Q: The target is the regulatory protein Spx from Streptococcus: MIDLYLSKNNHRNQLLLEFFQNYGIEVSCHSISEMTRDKLIEMMSYSSDCFEFLSPNLLRFKNRDNLRLTDFIEMILKNPELTIRLPLAVSNKRVYPNLNFEEARALLPRDTKQLIYMEQTHYLSS

The starting antibody Fv is: VH: QVQLVQSGAEVKKPGASVKVSCKASGYDFTDDDLHWVRQAPGQGLEWMGYIDPKNGYTKYNEKFKGKATMTSDTSASTAYMELSSLRSDDTAVYYCARDRGLSPGYDYWGQGTTVTVSS VL: DIVMTQSPSTLSASVGDRVTITCKASQSIEILLAWYQQKPGKAPKLLISDADDLESGVPSRFSGSGSGTEFTLTISSLQPDDFATYFCQQLISDSFTFGQGTKLEIK

Predicted structure:
């Protein structure tokens, strides 16, 4: 099960969903406006550096000593479409910000990834 | 609608102190950091520090530590900067400016306060 | 501290000219750069945020570009109102450093 938070780019969103559907991967799709405090805290617990899934304009807060976590979370959730790198996937206690097709392939089960590799190699070899 | 109004010009002798005010209106004063910037005559812009009005956190340019003290009064929507032990090279225009949090940049500036230090 | 270096320091140009001002950072600031215009006796005015986002009410002849360490401000067709001093500023670090300024003068 992959939790996928969609970007504003509907064409790119559809391509990602078709990719996962073609390989039978179950995806739960969300608008970023559905981001909750609890989910954001969960995502922060999965990452060694939460700024990797936050927009670069938030890096200015990384070294602010007395920034309360509650205030920071409220700031993120006020405009999450501006503060979170999208599209974003959460799977197996990992966060995949600004998801591209190479990273989407990495979310596939091992057996499926091996089949894709063998299929691509056969086309090139034949 | 967003406005920052600073206190009037000051003429001071060396060794005195001055306290410049910056009254904010048109937005929630606690939402954004308020920065102070100085400009000596004929010179460029120099960042002095900021205050986060939500919690009173301050960050100073190392050059101005011990010289400048930044405070705020949230009930009055007003930031203050006090300069101590004034010298002639503290003569400058002092601006307050709002730093827009999610799209950083100083989108509103006070009109500036001229502080002149002369014997 | 991140040093911001503008070039040129002074630029002479005529109405209608295309003008480019550059700003270099001593280390990567990603896209966290602002451009300001300042006229004598006035507070600076924000023109561009995030390297290329034109602020509301700023004429479309102004544009910004760049990322990392090298940035440009371009005025496509200089107008009389554009003669001023221009500053870049980095906003990635807690030092908020300005460039030294570029004075744009009438030729």
């Amino acid at each position: 099960m992959i939790d996928l938070y969609l970007s504003k780019n509907n064409h790119r969103n559809q391509l990602l969903l078709e990719f996962f559907q073609n390989y039978g991967i179950e995806v739960s799709c969300h608008s970023i406006s559905e981001m909750t405090r609890d989910k954001l805290i969960e995502m922060m617990s999965y990452s060694s550096d939460c700024f990797e899934f936050l927009s670069p304009n938030l890096l200015r807060f990384k070294n602010r000593d007395n920034l309360r976590l509650t205030d920071f979370i409220e700031m993120i959730l006020k405009n999450p479409e501006l503060t979170i790198r999208l599209p974003l996937a959460v799977s197996n206690k990992r966060v995949y910000p600004n998801l591209n097709f190479e990273e989407a392939r990495a979310l596939l089960p091992r057996d499926t990834k091996q089949l894709i590799y063998m299929e691509q190699t056969h086309y090139l070899s034949s | 609608q967003v406005q920052l109004v600073q206190s009037g010009a000051e003429v001071k002798k060396p060794g005195a102190s001055v306290k410049v005010s910056c009254k904010a209106s048109g937005y929630d004063f606690t939402d954004d950091d308020l920065h102070w910037v100085r400009q000596a005559p004929g010179q460029g812009l120099e960042w002095m520090g900021y205050i986060d009005p939500k919690n009173g956190y301050t960050k100073y340019n190392e050059k101005f530590k011990g010289k400048a003290t930044m405070t705020s009064d949230t009930s009055a929507s007003t930031a203050y900067m006090e300069l101590s032990s004034l010298r002639s090279d503290d003569t400058a225009v002092y601006y307050c400016a709002r730093d827009r949090g999610l799209s950083p940049g100083y989108d509103y500036w006070g009109q500036g306060t001229t502080v002149t230090v002369s014997s | 501290d991140i040093v911001m270096t503008q070039s040129p320091s002074t630029l002479s140009a005529s109405v209608g000219d295309r003008v480019t001002i550059t700003c270099k950072a001593s280390q990567s600031i990603e896209i966290l750069l602002a451009w300001y215009q300042q006229k004598p006796g006035k507070a600076p005015k924000l023109l561009i945020s995030d390297a290329d986002d034109l602020e509301s009410g700023v004429p479309s002849r102004f544009s910004g570009s760049g990322s990392g360490t090298e940035f440009t401000l371009t005025i496509s067709s200089l107008q009389p109102d554009d003669f001023a001093t221009y500053f870049c500023q980095q906003l990635i670090s807690d030092s908020f450093t300005f460039g030294q300024g570029t004075k744009l003068e009438i030729k």

A: All structures and binding outcomes discussed here are computed predictions, not measurements.

Q: With each chain numbered sequentially, H: and L: marking the antibody's heavy and light chains, and target residues unprefixed, what do H:S103->Q and H:P104->A do?

A: The modelled interaction gets stronger, and this variant becomes the running best. In CDR-H3, H:P104 rested against N57 and R60, whereas alanine only grazes N57, as H:103 does before and after. Removing proline may let the loop settle differently, but these contacts don't explain the gain.

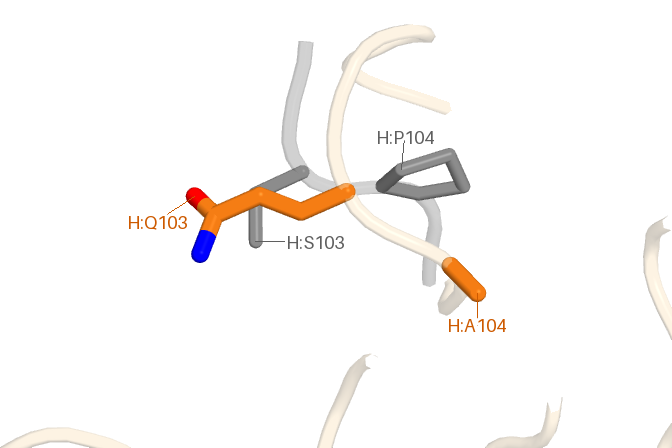
H:S103->Q and H:P104->A are overlaid on the new pose, with old side chains gray and new ones orange; target residues, blue elsewhere, are too distant to appear. The close-ups each come from a single predicted structure, whose polar contacts are dashed; the text follows the consensus of the predictions, so the two can differ.

Q: What about H:D33->W with H:L102->T?

A: They make the modelled interaction far weaker. In the running best, H:D33 of CDR-H1 forms salt bridges with R60 and R64, while H:L102 of CDR-H3 lies against N79, L82 and T83. Tryptophan removes the charge and threonine offers less hydrophobic surface. Either could matter, but the variant cannot be placed reliably on the target.

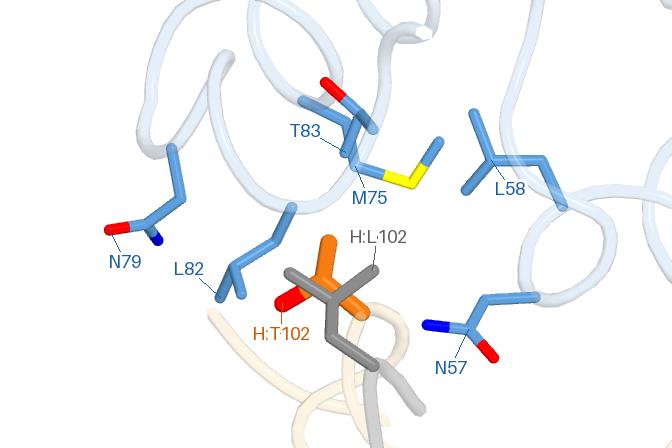
H:L102->T is shown among target N57, L58, M75, N79, L82 and T83.

Q: And H:Y57->R with H:D99->E?

A: The modelled interaction weakens. H:Y57 in CDR-H2 leaned on R64 and N66; arginine hydrogen-bonds to the N66 backbone but brings its positive charge near R68. In CDR-H3, H:E99 keeps the aspartate's salt bridge to R60 and also reaches R64. The pose shifts, making new contacts but separating H:Y50 and H:D52 from R64 and putting H:D52 near D71. The like-charge pairings and lost bonds may outweigh the gains.

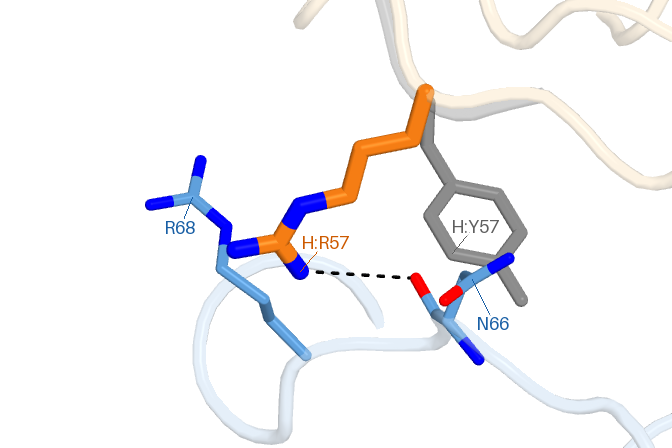
H:Y57->R is overlaid on the new pose beside target N66 and R68.

Q: How do H:Y50->E and H:N55->S fare?

A: This CDR-H2 pair gives a weaker modelled interaction. H:Y50 both hydrogen-bonded to R64 and lay against it, and glutamate substitutes a salt bridge. H:S55 hydrogen-bonds to N66, which asparagine only brushed. Since the added polar contacts bring no net benefit, the tyrosine ring may suit R64 better than another acid does.

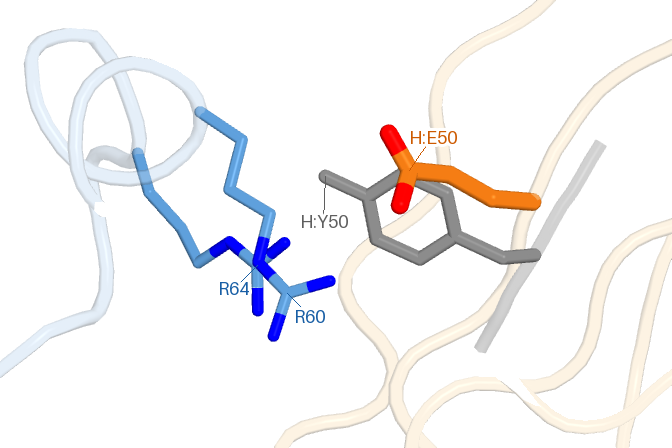
H:Y50->E appears with target R60 and R64.

Q: What happens with H:D33->Q, H:H35->Y, H:D99->E and H:L102->W?

A: The modelled interaction is weaker, and no dependable pose emerges. Glutamine removes the charge that H:D33 offered R60 and R64, and glutamate lengthens another partner of R60. Tyrosine adds bulk where H:H35 of CDR-H1 skimmed R60, as tryptophan does in leucine's place beside L82. Lost charge and crowding are both plausible causes.

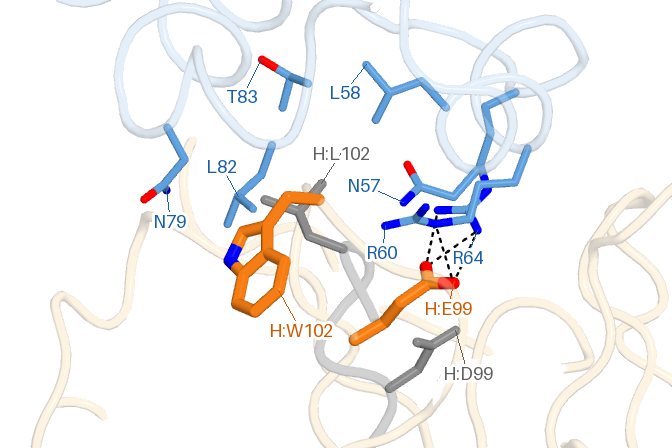
H:L102->W and H:D99->E are shown with target N57, L58, R60, R64, N79, L82 and T83.

Q: Suppose the edits are H:D52->N, H:Y57->A, H:L102->T and L:F96->R?

A: Then the modelled interaction gets much weaker. The edits remove the H:D52 charge paired with R64, the H:Y57 ring against R64 and N66, and the leucine beside L82. L:F96 in CDR-L3 had no consistent contact, but arginine adds positive charge opposite a basic surface. The pose is uncertain, and no single edit can be blamed.

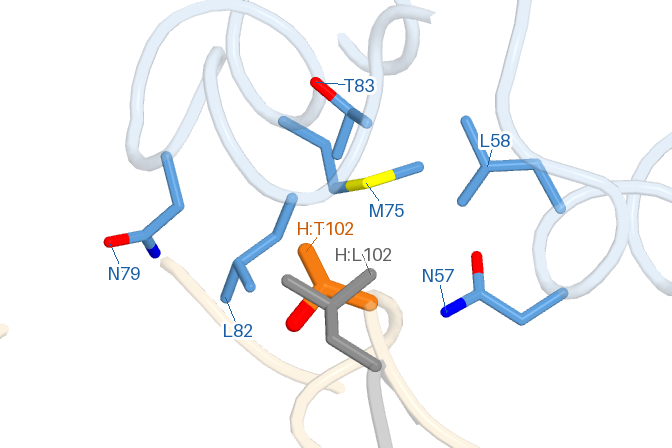
Target N57, L58, M75, N79, L82 and T83 are drawn around H:L102->T.

Q: What comes of H:G56->H and L:L32->R?

A: A much weaker modelled interaction, with no trustworthy placement. H:G56 in CDR-H2 made no lasting contact, while L:L32 in CDR-L1 sat against P56 and N57. Arginine may be too long, or unwelcome near the target's own arginines, and replacing glycine could also strain its loop.

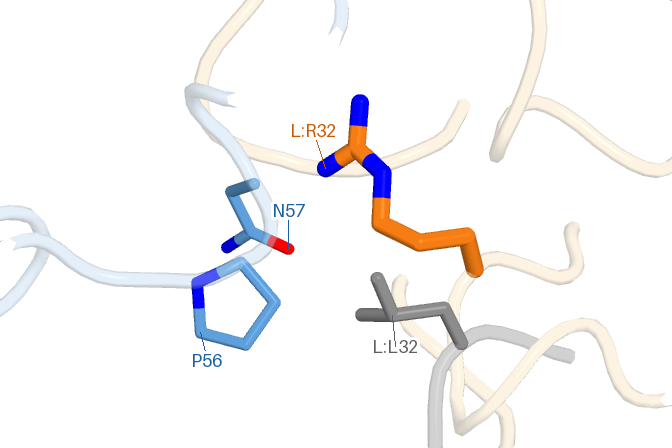
L:L32->R is shown beside target P56 and N57.

Q: How about H:D99->Y with H:G101->W?

A: The modelled interaction stays about the same, so neither edit is kept. Tyrosine still lies against R60 but gives up the salt bridge. Further along CDR-H3, glycine scarcely met N57 and R60, whereas tryptophan reaches a hydrophobic patch of L58, F61 and M75. A gain there may offset the lost charge pair, though both edits could simply be neutral.

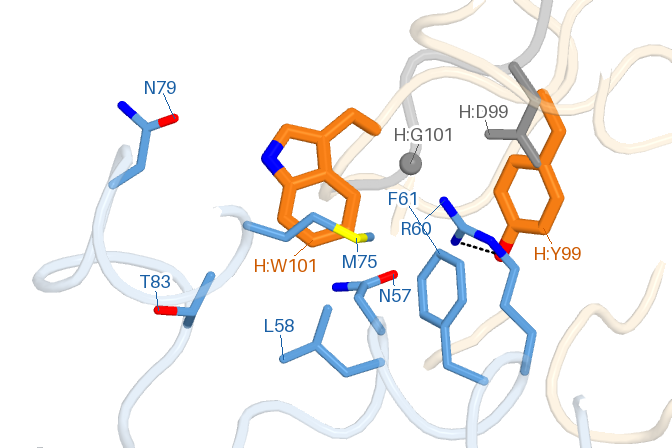
H:G101->W and H:D99->Y appear with target N57, L58, R60, F61, M75, N79 and T83.

Q: And the combination of H:D33->Y, H:H35->W, H:N55->Y and H:Y57->L?

A: It weakens the modelled interaction sharply and leaves the pose unresolved. The acid facing R60 and R64 is gone, larger rings replace residues that lightly touched R60 and N66, and leucine replaces the tyrosine against R64 and N66. Aromatic bulk seems a poor substitute for charge matching in this polar region.

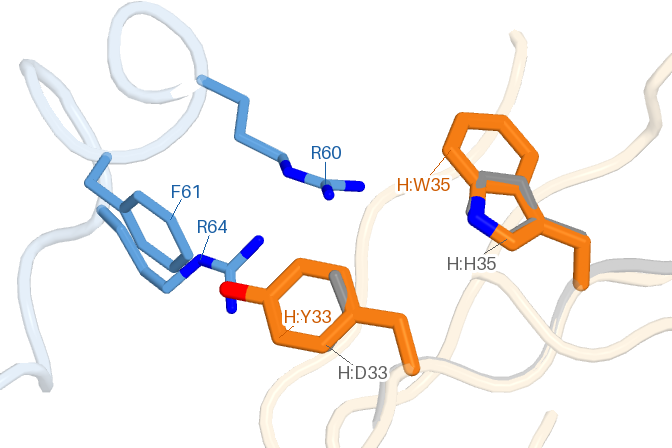
H:D33->Y and H:H35->W are overlaid on the earlier design's pose with target R60, F61 and R64.

Q: What do H:D52->F and H:D99->L do?

A: The modelled interaction gets weaker. H:D52 paired with R64 and H:D99 with R60, and neither hydrophobic replacement can form a salt bridge. Withdrawing both acids probably leaves these arginines poorly compensated, although the new contacts are too uncertain to describe.

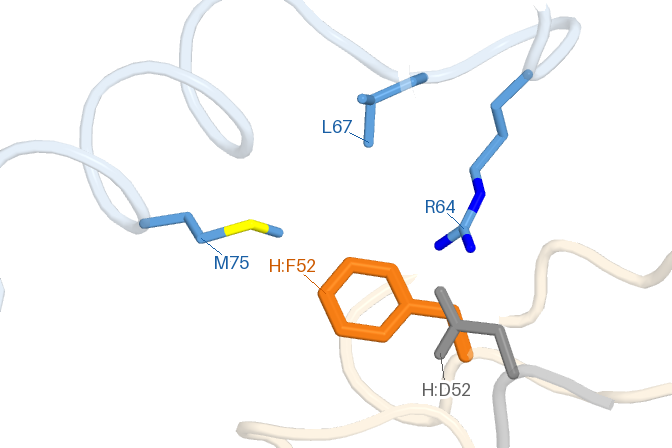
H:D52->F is drawn with target R64, L67 and M75.

Q: Where do H:D33->Q and H:Y57->K lead?

A: To a far weaker modelled interaction, without a settled pose. Glutamine can hydrogen-bond but lacks the aspartate's charge for R60 and R64, and lysine puts a positive group where tyrosine met R64. Less attraction combined with more repulsion is a reasonable reading.

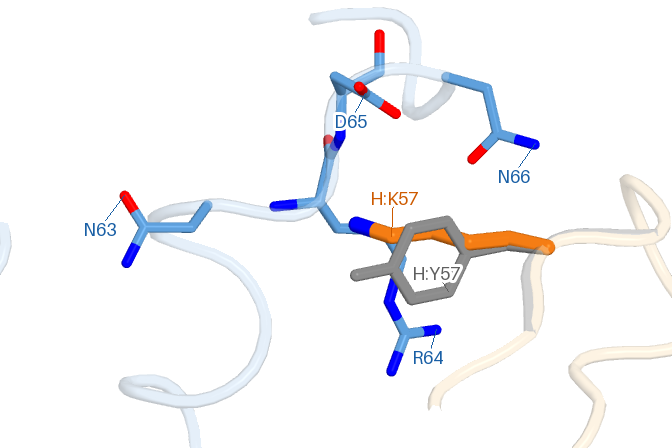
H:Y57->K is overlaid on the earlier design's pose near target N63, R64, D65 and N66.

Q: What about H:D99->G and L:E30->D?

A: The modelled interaction becomes much weaker, and the binding geometry is unclear. Glycine removes the side chain paired with R60 and may loosen CDR-H3. L:E30 in CDR-L1 rested on P56 and formed a salt bridge with R85, which the shorter aspartate may struggle to reach.

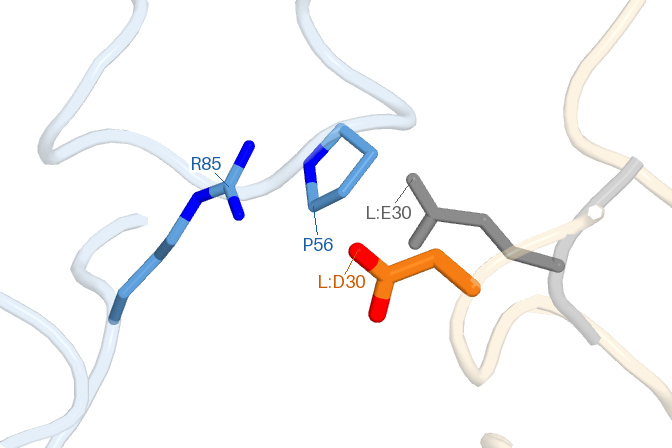
L:E30->D appears with target P56 and R85.

Q: How does the variant with H:D33->E, H:N55->S, H:G101->L and L:F96->M compare?

A: Its modelled interaction is stronger, and it becomes the running best. H:L101 settles against F61 and makes a backbone hydrogen bond to R60, where glycine had only glancing contacts. H:E33 pairs with R64 but no longer R60, H:S55 loses the faint contact with N66, and L:M96 just reaches both arginines.

Elsewhere, H:L102 gains M75 and L:L91 meets R60, while H:D52 and L:E30 lose their salt bridges and H:Y57 leaves R64. Better cover of the hydrophobic patch may drive the gain, but no edit is isolated.

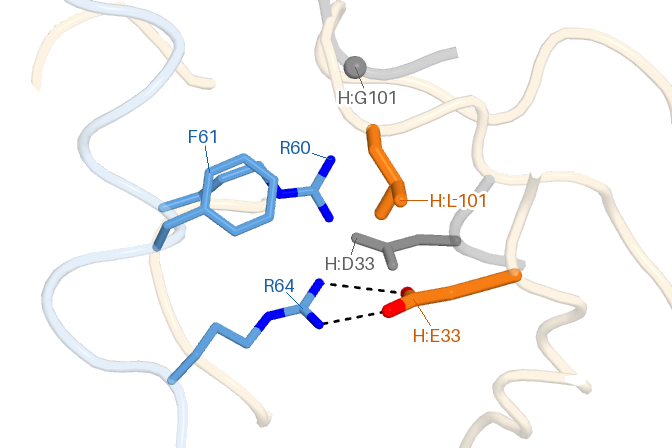
H:G101->L and H:D33->E are shown with target R60, F61 and R64.

Q: From there, what follows from H:E33->D, H:L101->G, H:Q103->S and L:M96->F?

A: These reversions leave the modelled interaction far weaker, so the running best stands. Glycine loses the leucine's backbone bond to R60 and its close fit against F61. H:D33 still pairs with R64, and H:103 and L:96 remain marginal contacts. H:D52 even regains its salt bridge to R64. The clearest loss is at H:101, which suggests the leucine matters without proving it.

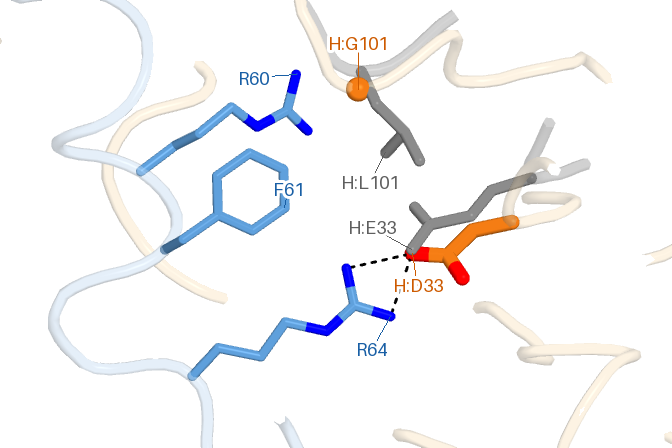
H:L101->G and H:E33->D are shown with target R60, F61 and R64.

Q: And L:L32->V with L:S93->T?

A: The modelled interaction strengthens, and both edits are kept. The smaller valine sits against P56 and N57, where leucine in the running best met N57 and R60. In CDR-L3, threonine brushes R60, whereas serine had no stable contact.

H:E33 now bridges to R60 as well, H:Y57 returns to R64 and H:L102 meets L82. In exchange, the H:L101 backbone bond goes, as do the contacts of L:E30 with target L59 and L:L91 with R60. Small light-chain edits may thus help the heavy chain seat better.

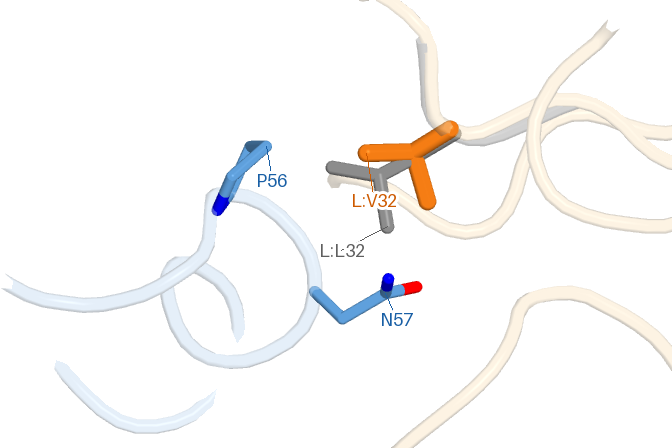
L:L32->V is overlaid on the new pose beside target P56 and N57.

Q: Which design is best overall?

A: That last variant, whose modelled interaction is far stronger than the start's and whose interface is confidently predicted. It carries H:D33->E, H:N55->S, H:G101->L, H:S103->Q, H:P104->A, L:L32->V, L:S93->T and L:F96->M.

Its sequence is: VH: QVQLVQSGAEVKKPGASVKVSCKASGYDFTDDELHWVRQAPGQGLEWMGYIDPKSGYTKYNEKFKGKATMTSDTSASTAYMELSSLRSDDTAVYYCARDRLLQAGYDYWGQGTTVTVSS VL: DIVMTQSPSTLSASVGDRVTITCKASQSIEIVLAWYQQKPGKAPKLLISDADDLESGVPSRFSGSGSGTEFTLTISSLQPDDFATYFCQQLITDSMTFGQGTKLEIK

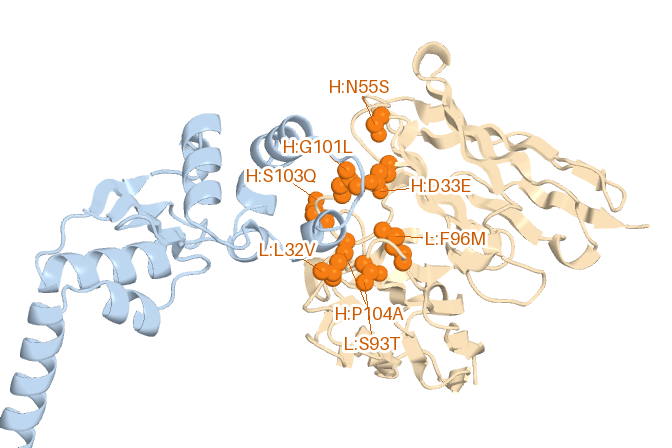
The whole final complex shows the target in pale blue, the binder in pale orange and side chains that differ from the start as orange spheres.

Q: What does this target want from a binder?

A: The predictions favor acids facing its basic residues: H:E33, H:D99 and L:D94 around R60 and R64, H:D31 at K78, and L:E30 at R85. They also favor keeping the tyrosines H:Y50 and H:Y57 against R64. Not every salt bridge appears essential, since the best design lacks the one from H:D52.

Beside those charges, they favor medium-sized hydrophobic side chains: H:L101 on F61, H:L102 among M75, N79, L82 and T83, L:V32 on P56, L:I92 on target L59, and L:M96 along R60. N57 is held by hydrogen bonds from the CDR-H3 backbone and L:D50.

They disfavor removing the acid at H:33, placing positive charge at H:57, L:32 or L:96, and replacing H:L102 with threonine or tryptophan. Every variant combines edits, so each preference at a single position remains an inference.